# Fitting an antibody to a NifU family protein

A surface that mixes oily and charged side chains poses a chemical problem: a binder must cover the nonpolar groups without stranding charges away from water. The NifU family protein from Ignisphaera presented such a site, spread over helices, strands and loops.

Target sequence: MYRDNKFKLSYNEIKKALSNAEELYNRYRSPEAISKVVKVDGDKITVLFEGHFCKSCGVNDWIEDFKYILSDIGIEAEIIDIIEPSDVDAFWRIGVFKLKNIIYNKR

Starting antibody Fv: VH: QVQLQQSGPRLVRPSQTLSLTCAISGDSVTNDDYAWSWIRQSPSRGLEWLGRTYYKSKWKDDYAVSVKSRITVNPDTSRNQFTLQLNSVTPEDTALYYCARTPQYRVGTPTSIEYWGQGTLVTVSS VL: QSALTQPASVSGSPGQSITISCTGTSSDIGAGLGVSWYQQHPDKAPKVLLYEVSKRPSGVSSRFSGSKSGNTASLTISGLQAEDQADYHCSSLSVSLKYVFGGGTKLTVL

This is the structural model for those sequences.
Amino acid sequence: MYRDNKFKLSYNEIKKALSNAEELYNRYRSPEAISKVVKVDGDKITVLFEGHFCKSCGVNDWIEDFKYILSDIGIEAEIIDIIEPSDVDAFWRIGVFKLKNIIYNKR
Amino acid sequence: QVQLQQSGPRLVRPSQTLSLTCAISGDSVTNDDYAWSWIRQSPSRGLEWLGRTYYKSKWKDDYAVSVKSRITVNPDTSRNQFTLQLNSVTPEDTALYYCARTPQYRVGTPTSIEYWGQGTLVTVSS
Amino acid sequence: QSALTQPASVSGSPGQSITISCTGTSSDIGAGLGVSWYQQHPDKAPKVLLYEVSKRPSGVSSRFSGSKSGNTASLTISGLQAEDQADYHCSSLSVSLKYVFGGGTKLTVL
């Protein structure tokens, strides 16, 4: 069932933490960027970013901000992929993050 | 062990509302790992996902653009079921309708649609 | 009008291999959140053959394999058998978080 337990959080705790990270990101970055956690697969999470930031400078910094939000709530992660649309008129990016040594945050 | 059992009328007149019910056993409609979807199949359009209802902090709905103005999917927690209402039907709504448990895309579940109801062929005709 | 494009029909002889394509946009396939394939026999609900491009559920033969390149996913059936005669559907969970389907492919085993 589970591959191993390198994360110190239960399934439900990870689910809640990612929801909190999504809300926190959106509080500080909308309307320019809105994040949505769209998939959790083992130690990898997939996050959709939508917004006008796609047409500005520093697009990767907007995606990296999700990593820093995770860190603020006790989750260490690294970006392992950034997926860009092939359609020139699309306003989205996908960030794939690998969860590292999760530090449970009781706050 | 999850089973989805459909019920509802099989003949609906044009301009009326198509209503179907899907009863769930082996799971709960409130299970927030999943969404509860309606999918239809016709010779001209093949399989077509219509919409879903699911719980995420509150009840939420997502609908396909093609039916968004006419569709409602509702949970019924007391009966452990969910319903489809499709308003103002035309003969183009004639199809085999399925309910399905679809993953809530966000956490821990494959994106495939593993559990389907038995199907209800609904004919829209005068 | 299907969001994903599949060939309408394909045929093969017992023992041969066939491949069914499924093409969409980057939002639907290329960056989509998981491509699945369904087998449907007459008067039956679709049954999952593959999910997340290439993964097989328990009980599905290793004769069924899948791949994705760019905006095109592929289902390969090796060692065709008479029971493989069915309709085959691809689907994806789009980046919009809505399911999209192909128009279906009728496989005839000759």

All structures and effects described here are computed predictions, untested by experiment. Each mutant was made from, and compared with, the best design so far, called the parent. Residues are numbered sequentially along each chain, not by an antibody convention.

## 1. Heavy-chain D32G/light-chain L97K

Heavy-chain D32 in CDR-H1 formed a salt bridge with target K15, while light-chain L97 in CDR-L3 lay against target K36 and V38. The double swap underperformed in silico and could not be placed reliably. Losing the charge pair, putting lysine beside a target lysine, or both may have been responsible.

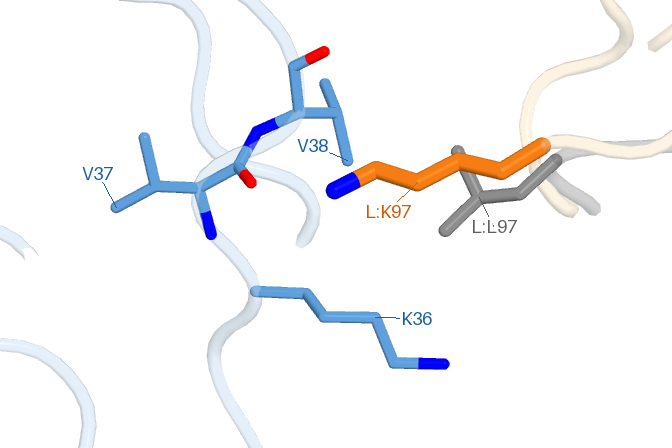
Light-chain L97K overlaid on the parent's pose near target K36, V37 and V38, with the old side chain gray, the new orange and target residues blue. Each close-up shows one of several predicted models, with close polar atoms joined by dashes; the text counts only contacts that most of the models share.

## 2. Heavy-chain V107E

V107 in CDR-H3 touched target Y11 and V40, and its backbone hydrogen-bonded to that tyrosine. Glutamate was predicted to be harmless but no improvement, so valine stayed. In a different pose, E107 hydrogen-bonded to target Y11, paired with target K15 and touched target K39. These contacts perhaps offset the lost nonpolar packing.

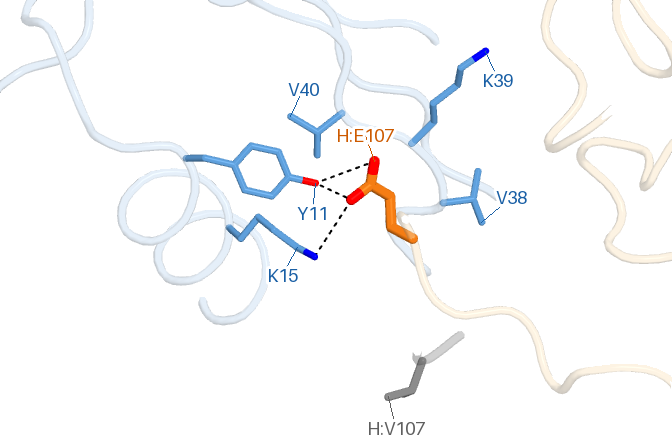
Heavy-chain V107E near target Y11, K15, K39 and V40, with the parent overlaid on the new pose.

## 3. Heavy-chain Y105I

Y105 in CDR-H3 rested against target V38. Isoleucine was predicted to diminish binding. No dependable pose emerged, but the result suggested that hydrophobicity alone was insufficient here.

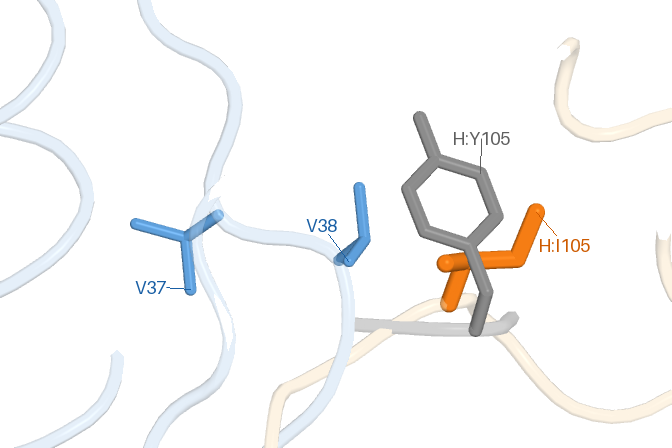
Heavy-chain Y105I overlaid on the parent's pose beside target V37 and V38.

## 4. Heavy-chain Y105F

This swap removed only the hydroxyl from the ring beside target V38. The mutant matched the parent in silico and was not kept. F105 touched target V37 and V38, implying that the flat ring mattered more than its hydroxyl.

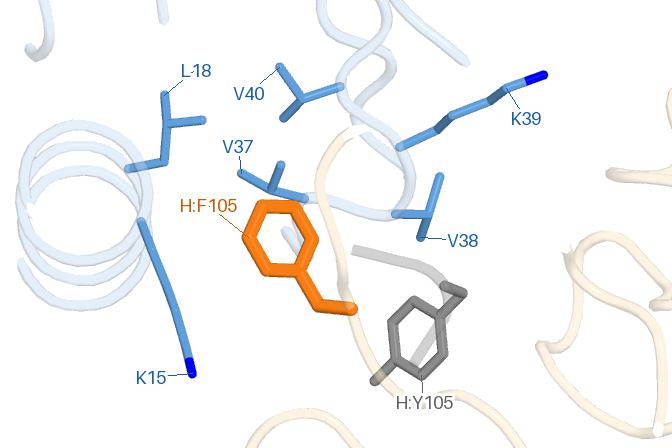
Heavy-chain Y105F with nearby target residues, including V37 and V38.

## 5. Heavy-chain D32W

Tryptophan replaced the aspartate paired with target K15. The swap was predicted to be harmful, and the pose became uncertain. A bulky neutral ring cannot form a salt bridge, which probably contributed.

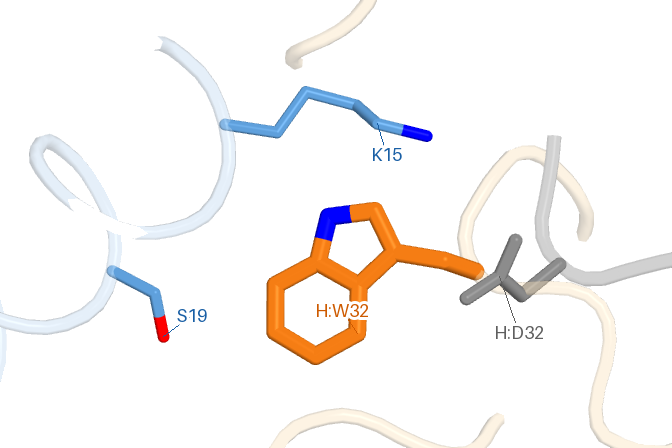
Heavy-chain D32W near target K15 and S19.

## 6. Heavy-chain Y105R/light-chain L97Q

Both original residues touched target V38, and the leucine also reached target K36. Predicted binding diminished, with no clear placement of the antibody. Polar groups may have been poor covers for the valine, although neither swap was tested alone.

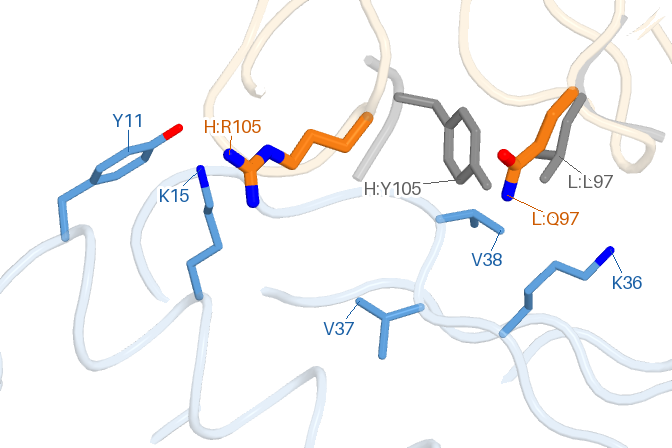
Heavy-chain Y105R/light-chain L97Q overlaid on the parent's pose near target K36, V37 and V38.

## 7. Light-chain L33Q

L33 in CDR-L1 also leaned on target V38. With glutamine there, the mutant underperformed in silico. Its geometry was unresolved, but an amide beside valine would probably shed water without finding a hydrogen-bond partner.

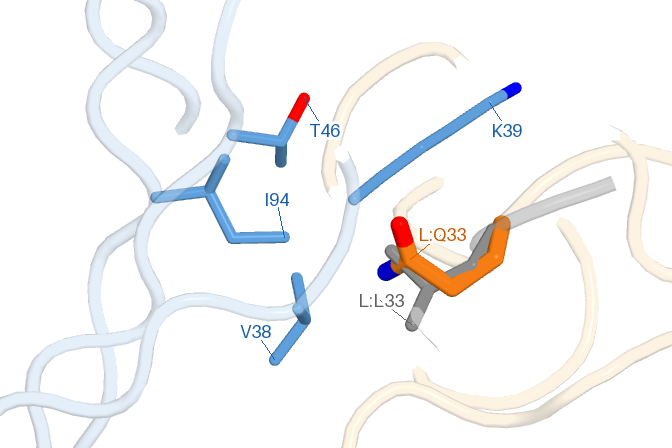
Light-chain L33Q overlaid on the parent's pose near target V38, K39, T46 and I94.

## 8. Heavy-chain Y105M/light-chain S27P

Heavy-chain Y105 contacted target V38, and light-chain S27 in CDR-L1 hydrogen-bonded to target W92. Together the swaps were predicted to be harmful. Without a trustworthy pose, the missing ring, the missing serine hydroxyl and proline's rigid backbone all remained possible causes.

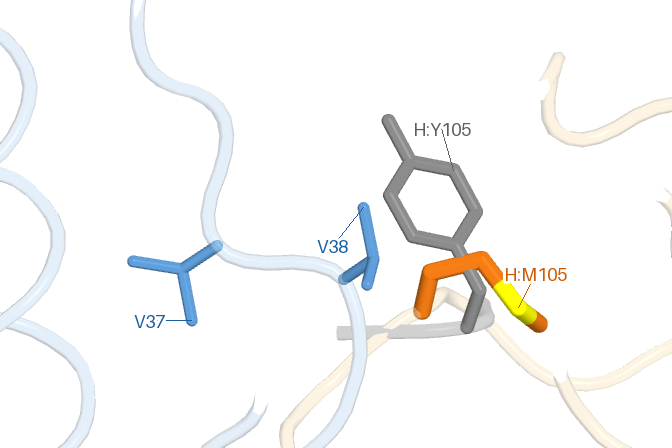
Heavy-chain Y105M overlaid on the parent's pose beside target V37 and V38.

## 9. Heavy-chain Y105N/light-chain A31L

A small amide replaced the ring on target V38, while light-chain A31 in CDR-L1, which touched target W92, grew to leucine. The parent outperformed this mutant in silico. No reliable complex was obtained; lost packing at one position or crowding at the other could explain the decline.

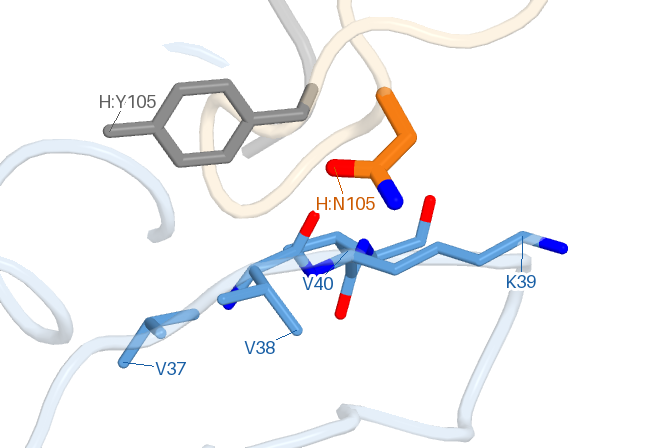
Heavy-chain Y105N overlaid on the parent's pose along target V37 to V40.

## 10. Heavy-chain R106I/light-chain K55N

Heavy-chain R106 in CDR-H3 formed a salt bridge with target E22, whereas light-chain K55 in CDR-L2 had no persistent contact. The pair was predicted to boost binding, and this mutant became the parent.

Heavy-chain I106 settled against target V38 and K39, while heavy-chain Y105 left that valine. Light-chain N55 found no lasting partner. Burying isoleucine may have been worth more than the salt bridge, but the paired swaps prevented assigning credit.

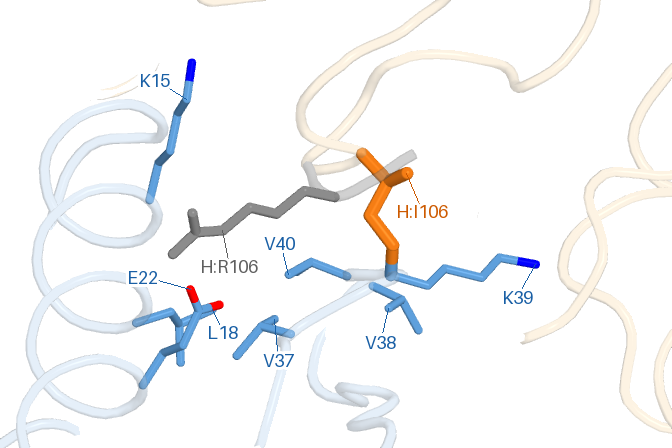
Heavy-chain R106I among target residues including L18, E22, V38 and K39.

## 11. Heavy-chain G108S/light-chain N55K

Heavy-chain G108 in CDR-H3 now only grazed target Y11 and V40. It became serine, and the unengaged light-chain N55 reverted to lysine. This mutant outperformed the parent in silico by a wide margin, and both swaps were carried forward.

Heavy-chain S108 met target Y11 and Y104, hydrogen-bonding to the latter, and the restored lysine formed a salt bridge with target D41. Light-chain S26 traded a hydrogen bond to target S86 for packing against target P85 and S86. Either swap, or both, could have driven the gain.

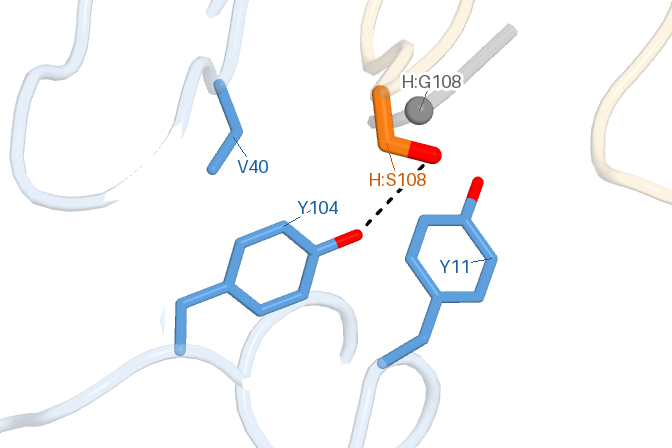
Heavy-chain G108S beside target Y11, V40 and Y104.

## 12. Heavy-chain S108I

Isoleucine replaced the serine that touched target Y11 and hydrogen-bonded to target Y104. The swap was predicted to be helpful and gave the new parent.

I108 contacted both tyrosines and target V40, suggesting that filling this nonpolar hollow outweighed the lost hydrogen bond. Elsewhere, heavy-chain I106 reached target S19, and backbone hydrogen bonds formed from heavy-chain V107 to target V38 and from light-chain G32 to target K39.

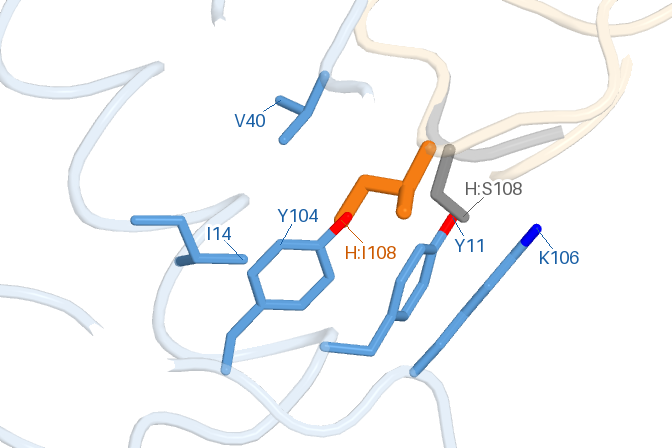
Heavy-chain S108I among target Y11, I14, V40, Y104 and K106.

## 13. Heavy-chain V107T/I108L

V107 made backbone hydrogen bonds with target V38 and V40 and touched target K39; I108 sat among target Y11, V40 and Y104. These swaps were predicted to diminish binding.

L108 kept the same partners, but T107 merely brushed the target, and light-chain E52 lost its salt bridge to target K39. New backbone bonds from heavy-chain I106 to target V37 and V38 apparently did not compensate for the disturbed pairing.

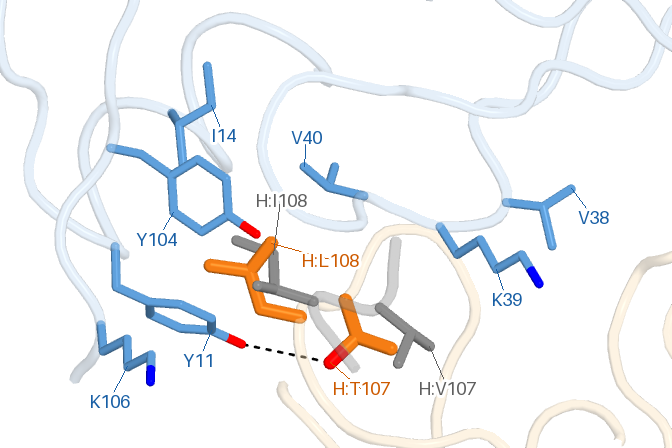
Heavy-chain V107T/I108L near target Y11, V38, K39, V40 and Y104.

## 14. Heavy-chain Y105N/light-chain A31F

In this parent, heavy-chain Y105 lay along target K36, and light-chain A31 still touched target W92. The mutant underperformed severely in silico and lacked a credible pose. Phenylalanine may have crowded the tryptophan, but its effect could not be separated from the loss of tyrosine.

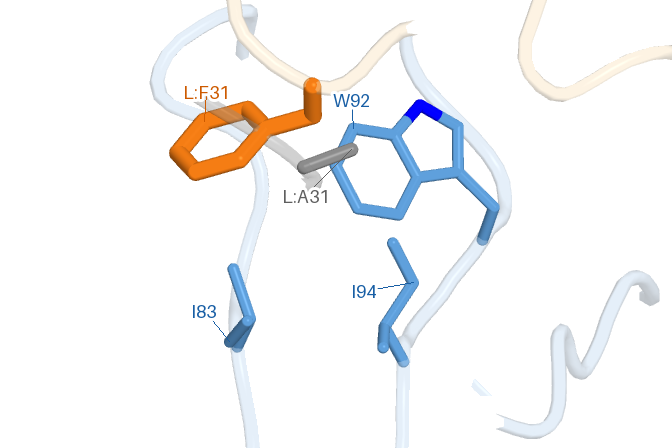
Light-chain A31F near target I83, W92 and I94.

## 15. Light-chain G34E

G34 in CDR-L1 made only glancing contact with target K39. Glutamate here was predicted to be harmful. It found no stable partner, while light-chain G32 lost its hydrogen bond to that lysine and light-chain E52 lost its packing and salt bridge. The added side chain probably disrupted a charge that was already well accommodated.

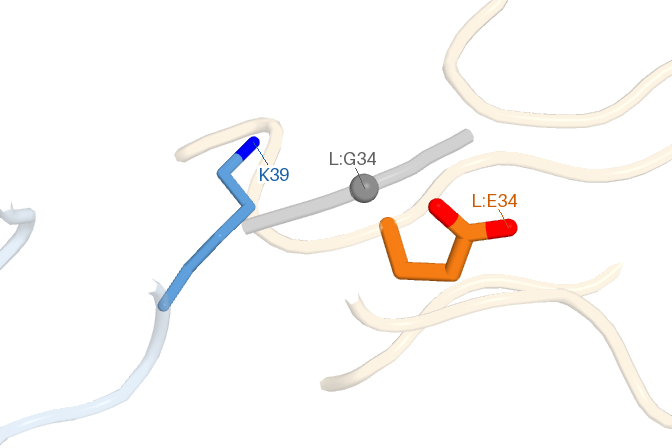
Light-chain G34E beside target K39.

## 16. Heavy-chain Y105L/I108F

Y105 rested on target K36, and I108 on target Y11, V40 and Y104. Replacing both was predicted to diminish binding. The new residues retained those contacts, and F108 added target I14. However, heavy-chain V107 lost its backbone bond to target V38, and light-chain E52 its packing against target K39. The larger ring may have displaced the loop, though leucine could also have contributed.

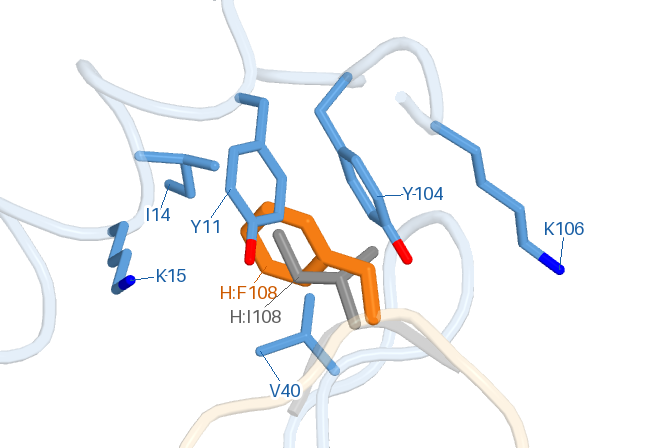
Heavy-chain I108F among target residues including Y11, I14, V40 and Y104.

## 17. Heavy-chain D33E/light-chain L97R

Heavy-chain D33 in CDR-H1 touched and hydrogen-bonded to target Y11 and paired with target K15; light-chain L97 covered target V38 and L48. The combination was predicted to be very harmful.

Heavy-chain E33 held no steady contact, and light-chain R97 kept only the valine. Heavy-chain I106 and light-chain S26 also lost packing, although light-chain V95 gained target I94. An overlong acid and a charge on a nonpolar patch were both plausible causes.

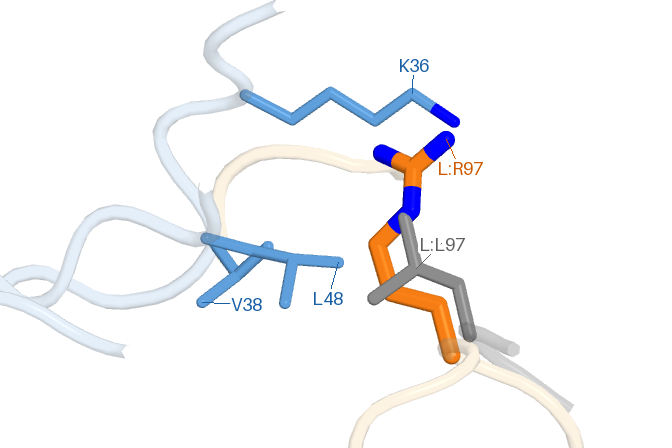
Light-chain L97R near target K36, V38 and L48.

## What the target wants from a binder

Mutant 12 was the best overall, far outperforming the start in silico. Its net changes were heavy-chain R106I/G108I, since light-chain K55 had been restored.

Final design: VH: QVQLQQSGPRLVRPSQTLSLTCAISGDSVTNDDYAWSWIRQSPSRGLEWLGRTYYKSKWKDDYAVSVKSRITVNPDTSRNQFTLQLNSVTPEDTALYYCARTPQYIVITPTSIEYWGQGTLVTVSS VL: QSALTQPASVSGSPGQSITISCTGTSSDIGAGLGVSWYQQHPDKAPKVLLYEVSKRPSGVSSRFSGSKSGNTASLTISGLQAEDQADYHCSSLSVSLKYVFGGGTKLTVL

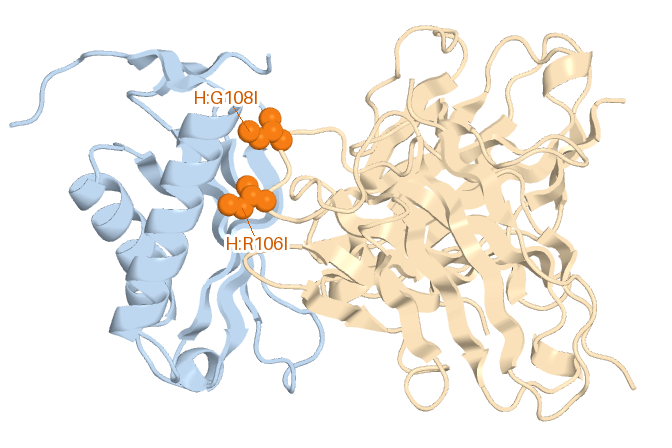
The final complex, with the target pale blue, the antibody pale orange and side chains differing from the start as orange spheres.

The predictions favored a nonpolar CDR-H3 paired with a target strand. Heavy-chain V107 bonded to the backbone of target V38 and V40, and heavy-chain T109 to that of target V40. Heavy-chain I106 covered target L18, S19 and V37, while heavy-chain I108 fitted among target Y11, V40 and Y104. An aromatic ring appeared preferable at heavy-chain 105.

Around this core, the favored design kept nonpolar light-chain L33, V95 and L97 over target V38, L48, W92 and I94, with small light-chain S27 and A31 beside the tryptophan. Charges were matched: heavy-chain D32 and D33 with target K15, light-chain E52 with target K39, and light-chain K55 with target D41.

Single swaps argued against glutamine at light-chain 33, glutamate at light-chain 34, tryptophan at heavy-chain 32 and isoleucine at heavy-chain 105. Paired swaps cautioned, less conclusively, against bulk at light-chain 31, polar residues at light-chain 97, a longer acid at heavy-chain 33, and extra packing that comes at the expense of CDR-H3 backbone hydrogen bonds.